# Reshaping a minibinder's interface with a transcription activator effector binding domain

The target is a bacterial transcription activator effector binding domain-containing protein from the Terrabacteria group.

Target sequence: MPYKATIVDLPDLRLMVSRASEFPGGLKAAWDGLESRLSSLKGRKFYGVSRYEGSQVAYFTGVEPLSDEEVTALGLPTMMVKGGKHARAKLLDWPNHTDKIGQIFGELTRDFPMDPTGWALEYYRSQSELHLLMPLAGPKA

Starting binder: MSLWMAIIELLSALLVFYIMLYMFLRPYFLAQGMSEEEADEEIEEIAEEIEEYFEEAVEYILEEEEEEGSGEEWDSDESN

Predicted starting complex, target first:
Amino acid sequence: MPYKATIVDLPDLRLMVSRASEFPGGLKAAWDGLESRLSSLKGRKFYGVSRYEGSQVAYFTGVEPLSDEEVTALGLPTMMVKGGKHARAKLLDWPNHTDKIGQIFGELTRDFPMDPTGWALEYYRSQSELHLLMPLAGPKA
Amino acid sequence: MSLWMAIIELLSALLVFYIMLYMFLRPYFLAQGMSEEEADEEIEEIAEEIEEYFEEAVEYILEEEEEEGSGEEWDSDESN
Repeated sequence: MPYKATIVDLPDLRLMVSRASEFPGGLKAAWDGLESRLSSLKGRKFYGVSRYEGSQVAYFTGVEPLSDEEVTALGLPTMMVKGGKHARAKLLDWPNHTDKIGQIFGELTRDFPMDPTGWALEYYRSQSELHLLMPLAGPKA
Repeated sequence: MSLWMAIIELLSALLVFYIMLYMFLRPYFLAQGMSEEEADEEIEEIAEEIEEYFEEAVEYILEEEEEEGSGEEWDSDESN
């Protein structure tokens, strides 16, 4: 599986979201709920957004809106994920290399200074291309 | 629910488990006095159990897709 870790500077990201009521038991309902509001999945950019909040995992399923008009028409909650420096791993052909994800994740999180207070992103760019975007620790806080 | 959304549901759970293992549990082990080698060994053991479950779930989903894609299997679906 091709794996390239780079540092990228992301812009702020607006998503239409569905919050999982719990982790992991609420993930199915959150993904199903988001998917059911869309007329088509074709060409859509899906995100998983997660952060540990002391005693629980906060998880949002998300999709990048096609336009401001879509946000208004669907009336879904929106979330602004702060941009900034992230470590990015592109996982190409990931359905055929699922046994290697743990190794790559371990290397990524050991090689880069992670910010545990930021949002981790799973960007499902296509059926075969997944980006892991892990927030990096800032200069200070 | 499409095949991709079903796999994304499973993969998202797996990825968050990795986040918890490496960003929180590993630092916790190190803070308790474990060496990096000891901490990595414990994390790998936990990860292997989760990975086995994930692989089984993906295989199950893919087997269902193959059954639905077979024209010769149409009658067996109707029987139940």

Every structure and every effect on binding described here is a computed prediction, not a measurement.

## The binder's two helices

Swapping M5A and E9M together makes predicted binding weaker. In the parent, here the starting design, M5 and E9 sit early in helix 1 and both touch the target's W31, with M5 also reaching its E35 and L41, and E9 its K28. The variant has no reliable pose. Alanine may leave too little side chain to cover this patch, but the two swaps cannot be separated.

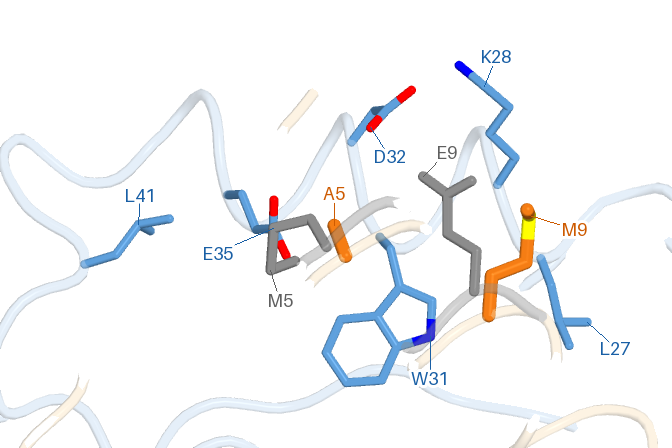
E9M and M5A near the target's K28, W31, E35 and L41, with old side chains gray, new ones orange and target residues blue. The close-ups each come from a single predicted structure, whose polar contacts are dashed; the text follows the consensus of the predictions, so the two can differ.

D40G with E55H, both in helix 2, amounts to a neutral change in the prediction. Glycine gives up a salt bridge to the target's R110, and histidine only grazes its T98, where glutamate hydrogen bonded to T98 and the D99 backbone. These polar links appear dispensable, and the parent stays.

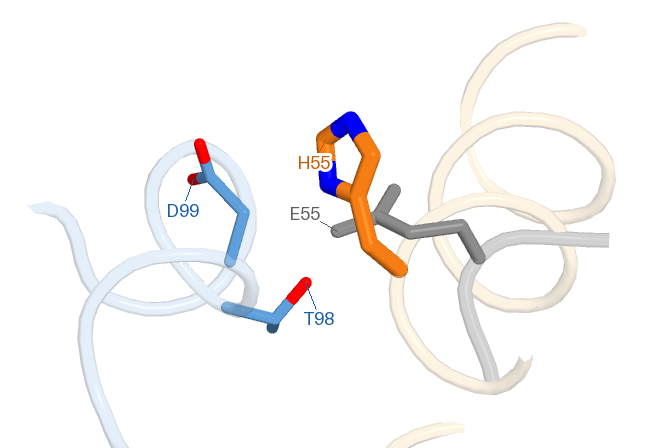
E55H beside the target's T98 and D99.

It would seem that L14Q plus M20I leaves predicted affinity higher. In helix 1, Q14 brushes the target's T98, where leucine had no steady contact, and position 20 shifts from the target's V57 to its Y52. A branched, less flexible side chain may suit that hydrophobic surface, though either swap could be responsible. Both carry forward into the new parent.

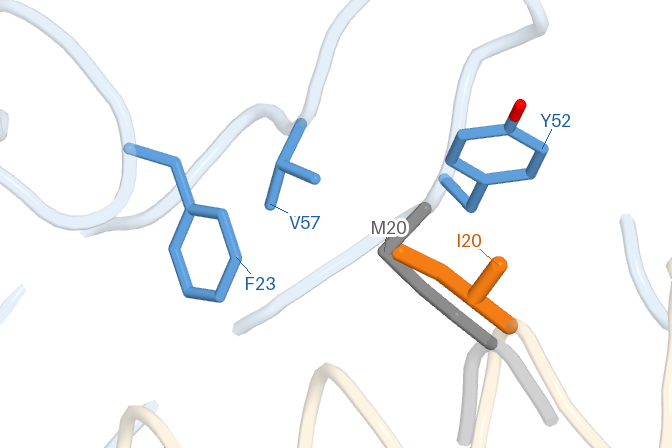
M20I among the target's F23, Y52 and V57.

## The middle of helix 1 and the chain ends

The variant with I7L and L15Q probably binds far more loosely than the parent, by prediction. The binder's I7 lay against the target's W94, and L15 against its E122 and L132, but now no dependable pose emerges. Leucine preserves the chemistry at position 7, so suspicion falls on glutamine, whose amide is costly to bury without hydrogen bond partners.

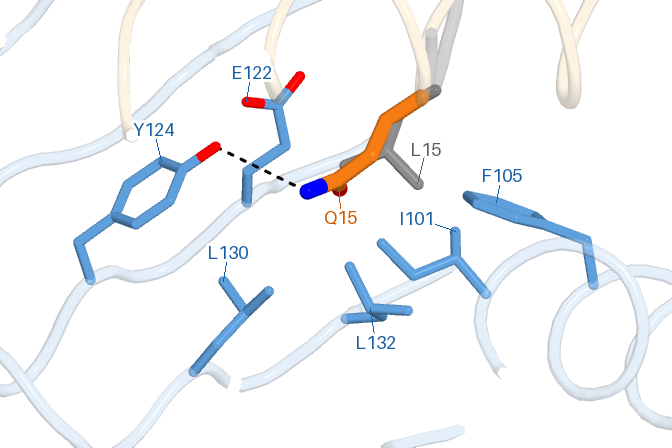
L15Q near the target's F105, E122 and L132.

With E9Y and L15I in place, the modelled binder plausibly binds far better. Y9 meets the same target residues as glutamate did, L27, K28 and W31, but offers them a broad ring. I15 keeps the target's E122 and L132 and adds F105. Better hydrophobic packing at either site could explain the gain, and both swaps join the parent.

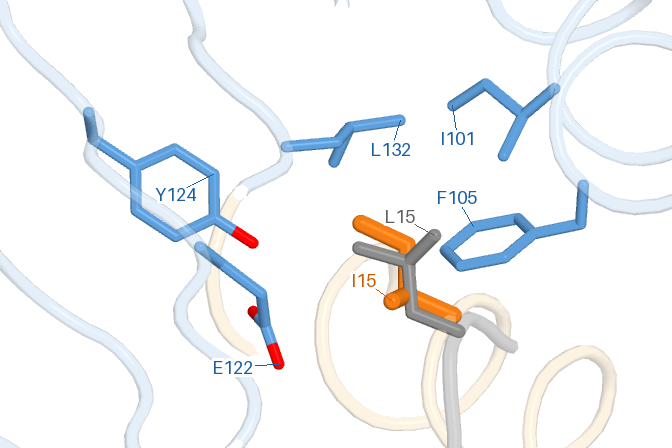
L15I among the target's I101, F105, E122 and L132.

When S2Q is introduced, predicted binding declines. S2, in the opening loop, hydrogen bonds to the target's E35 through both side chain and backbone, whereas glutamine merely skims the target's L41 and Q127. The binder's M1 also loses its hold on the target's K28, W31 and D32, suggesting that the short serine pins this end down.

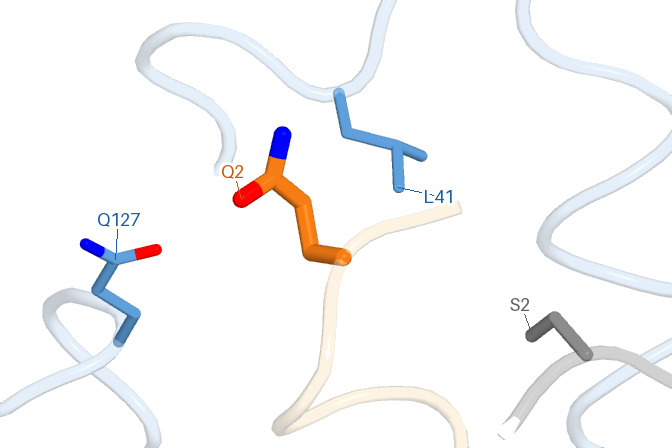
S2Q near the target's L41 and Q127, with the old binder laid onto the new pose.

S12F together with N80L makes computed binding far weaker. The binder's S12 hydrogen bonds to the target's W31 and nestles against Y59, while N80, the last residue, hardly reaches the target's K45. No trustworthy pose remains. The likelier cause is a phenyl ring crowding a space that fits serine, while also removing its hydrogen bond.

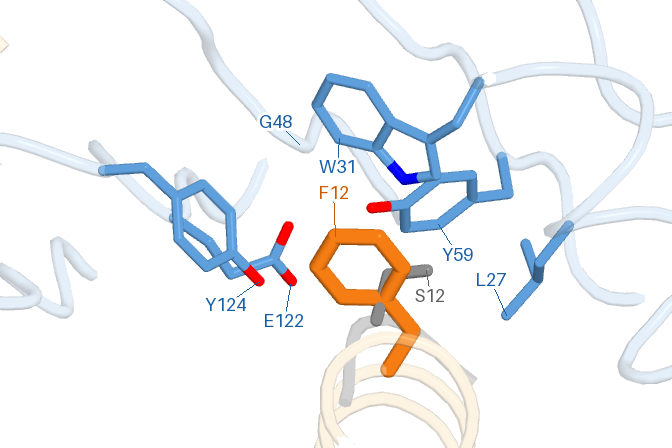
S12F among the target's W31, Y59, E122 and Y124.

For I20S with E51A, the prediction is a large setback. S20 still touches the target's Y52 and even hydrogen bonds to it, while A51 in helix 2 loses contact with the target's D99. Removing a glutamate beside an aspartate should relieve repulsion, so the loss of hydrophobic bulk at position 20 is the more plausible cause.

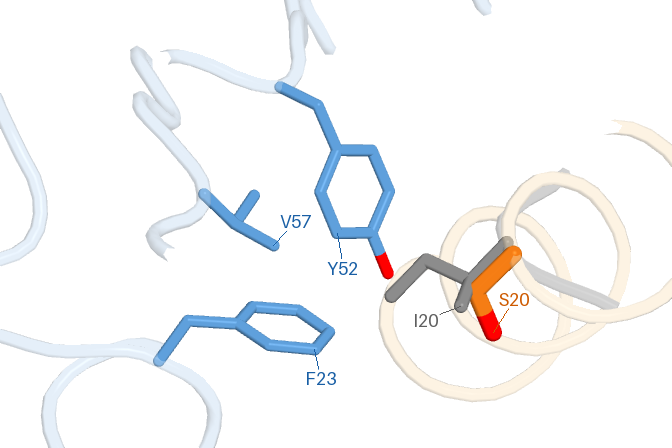
I20S beside the target's F23, Y52 and V57.

## Aromatic and aliphatic contacts along helix 1

Y9F and Y18D appear to leave computed affinity lower. F9 retains the tyrosine's contacts with the target's L27, K28 and W31. D18, however, touches only the target's F105, where Y18 also covered I101 and G102. Putting a small, charged side chain on this nonpolar stretch of target helix probably accounts for the decline.

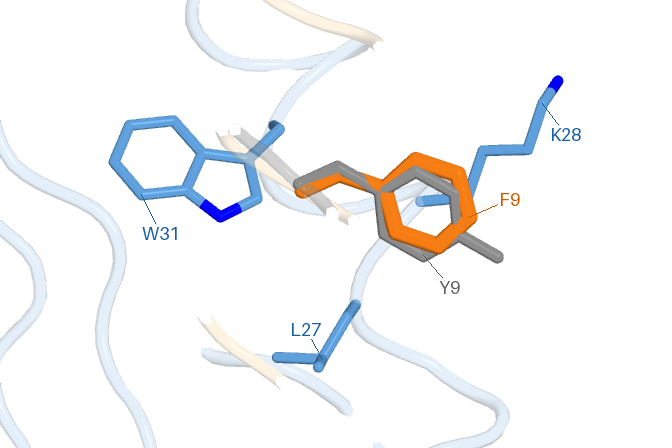
Y9F against the target's L27, K28 and W31.

The Q14Y and F24W variant is predicted to be probably looser than the parent. Y14 leans on the target's I101, where glutamine brushed T98, and W24 meets the target's Y52 and P116 just as phenylalanine did. The binder's E51 leaves the target's D99, but these contacts do not clearly explain the result.

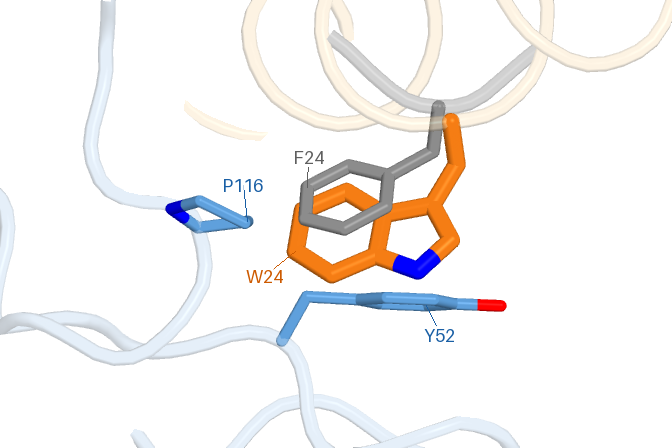
F24W beside the target's Y52 and P116.

With L11F in place, the binder plausibly binds better in the model. The ring keeps leucine's contacts with the target's W94, T98 and I101 and adds P95. Nearby, the binder's W4 gains a hydrogen bond to the target's Q127, and I8 reaches its F46, so the benefit may involve how the whole helix settles. F11 becomes part of the parent.

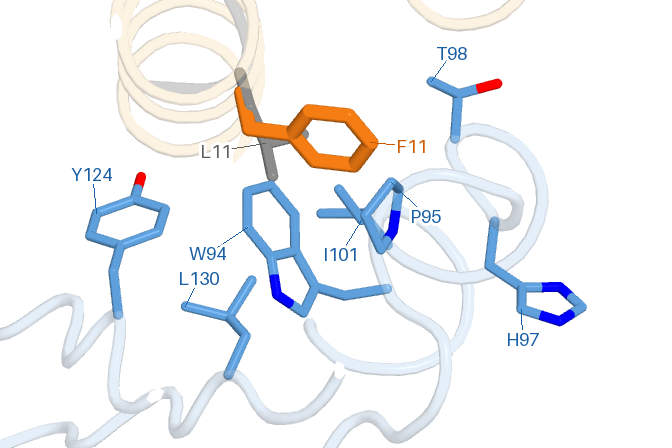
L11F among the target's W94, P95, T98 and I101.

Once V16T and E73I are introduced, expected binding declines. T16 keeps valine's contacts with the target's F23, V57 and Y59 and adds a hydrogen bond to E122. I73, in the tail, goes from no steady contact to grazing the target's L41, K42 and Q127, and the binder's W4 loses its bond to Q127. One reading is that the new hydrogen bond does not repay burying a hydroxyl.

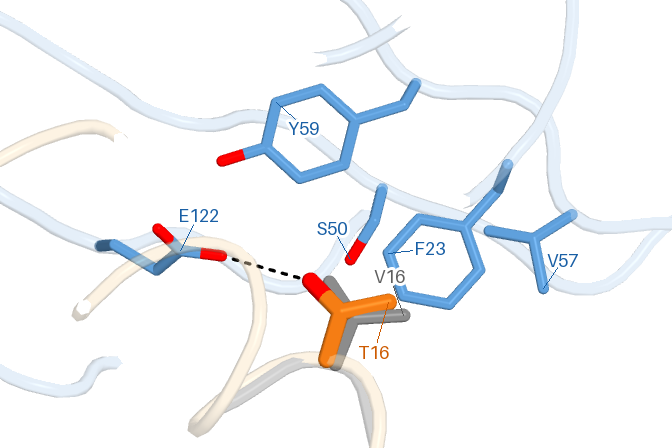
V16T among the target's F23, V57, Y59 and E122.

I15T with F29L makes predicted binding far weaker. T15 keeps the target's F105 and E122 but loses I101 and L132, while binder position 29 has no steady target contact either way. Like glutamine earlier, threonine probably brings too much polarity to position 15, although an effect of F29L on the fold is possible.

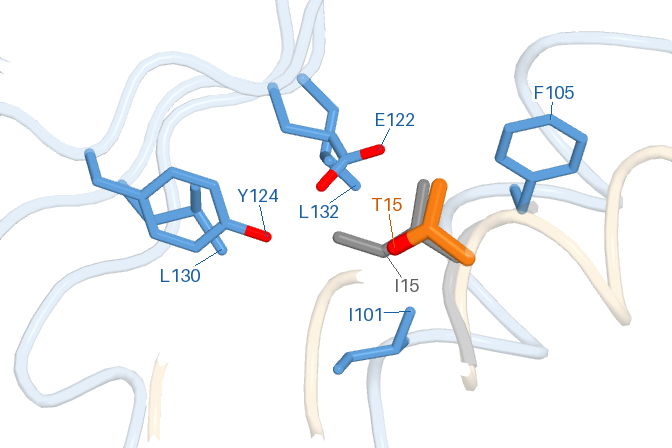
I15T among the target's I101, F105, E122 and L132.

The modelled result for I15P with I19T is a large setback. In the parent, both isoleucines press on the target's F105, and I19 also reaches its M134. The variant yields no credible pose. Proline lacks the backbone NH that a helix needs and threonine is less hydrophobic, so either could undo this patch.

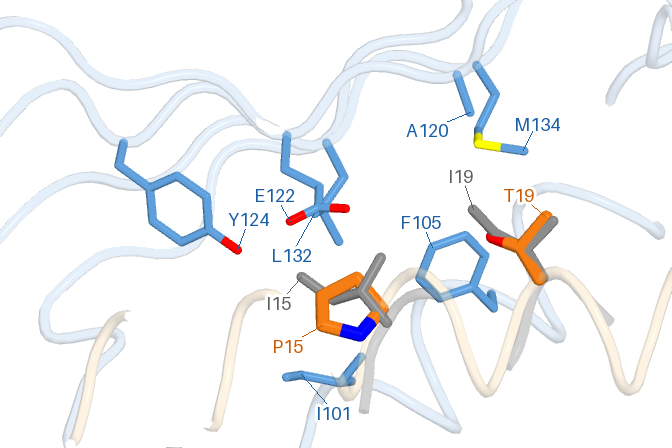
I15P and I19T near the target's F105, L132 and M134, with the variant laid onto the earlier design's pose.

## The edges of the interface and the tail

F11V seems to leave predicted affinity about where it was. Valine keeps the target's W94 but loses P95, T98 and I101. The contacts do not explain why this costs so little, and they warn against crediting the earlier L11F gain to size alone. The parent keeps F11.

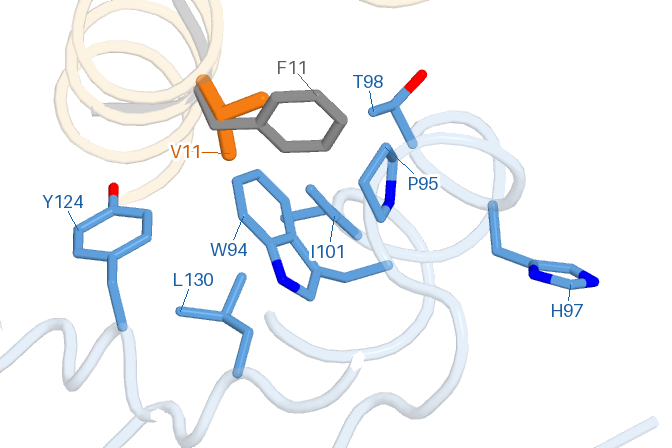
F11V near the target's W94, P95, T98 and I101.

The I20L variant is probably indistinguishable from the parent in the prediction. I20 now rests on the target's V57, and leucine touches both V57 and Y52. The site appears to accept either branched hydrophobic shape, and I20 stays.

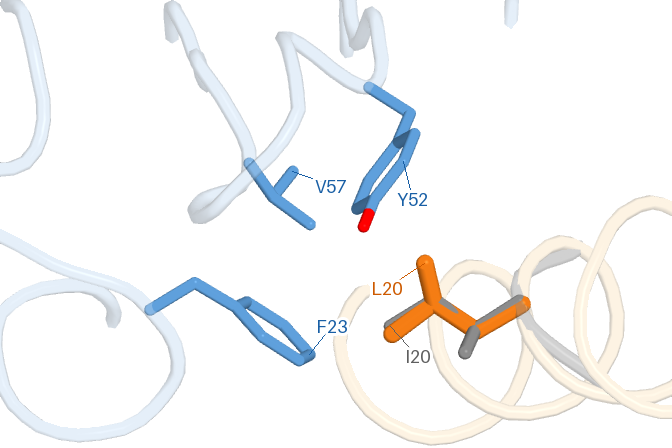
I20L beside the target's Y52 and V57.

With I7L alone, the modelled binder plausibly binds about the same. Leucine lies on the target's W94 as isoleucine does, though the binder's W4 loses its bond to the target's Q127. This supports blaming L15Q for the earlier paired loss, albeit on a different parent. I7 is retained.

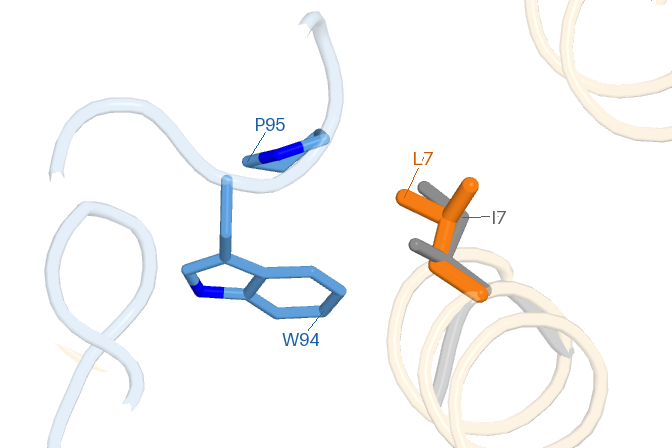
I7L against the target's W94 and P95.

When S79D is introduced, predicted binding holds steady. The tail serine had no lasting target contact, whereas aspartate forms a salt bridge with the target's R125. An exposed charge pair on a presumably mobile tail may contribute little, and the parent is unchanged.

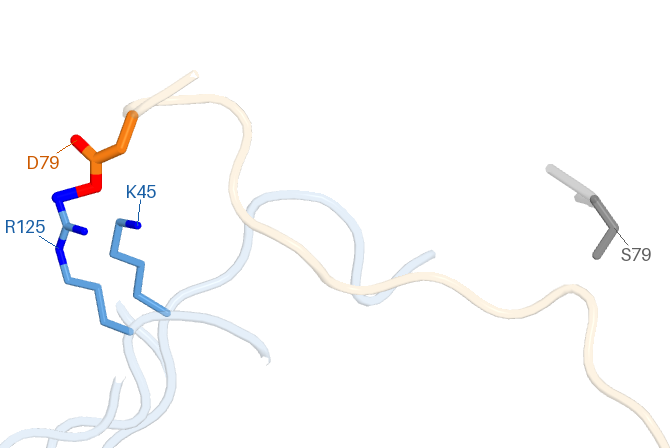
S79D near the target's K45 and R125, with the old binder laid onto the new pose.

## The whole interface

The best design carries E9Y, L11F, L14Q, L15I and M20I. It has a confidently modelled interface and is predicted to bind far better than the start.

Final binder: MSLWMAIIYLFSAQIVFYIILYMFLRPYFLAQGMSEEEADEEIEEIAEEIEEYFEEAVEYILEEEEEEGSGEEWDSDESN

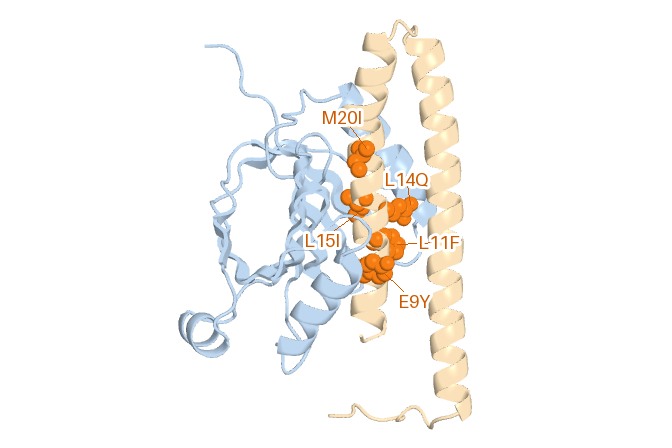
The final complex, with the target pale blue, the binder pale orange and side chains that differ from the start as orange spheres.

The predictions favor a binder whose first helix carries the interface with a largely hydrophobic face. They prefer isoleucine at position 15, against the target's I101, F105 and L132, with nonpolar neighbors at 16 and 19 and isoleucine or leucine at 20. Aromatic rings suit binder positions 9 and 18, beside the target's W31 and F105 respectively. At the target's W94, binder position 7 accepts isoleucine or leucine, and 11 phenylalanine or valine. Small serines fit at 2 and 12, hydrogen bonding to the target's E35 and W31.

Much of this rests on paired swaps, but the predictions argue against polar side chains at 15, 16 and 20, charge at 18, bulk at 12 and proline within helix 1. Salt bridges from helix 2 or the tail appear to add little.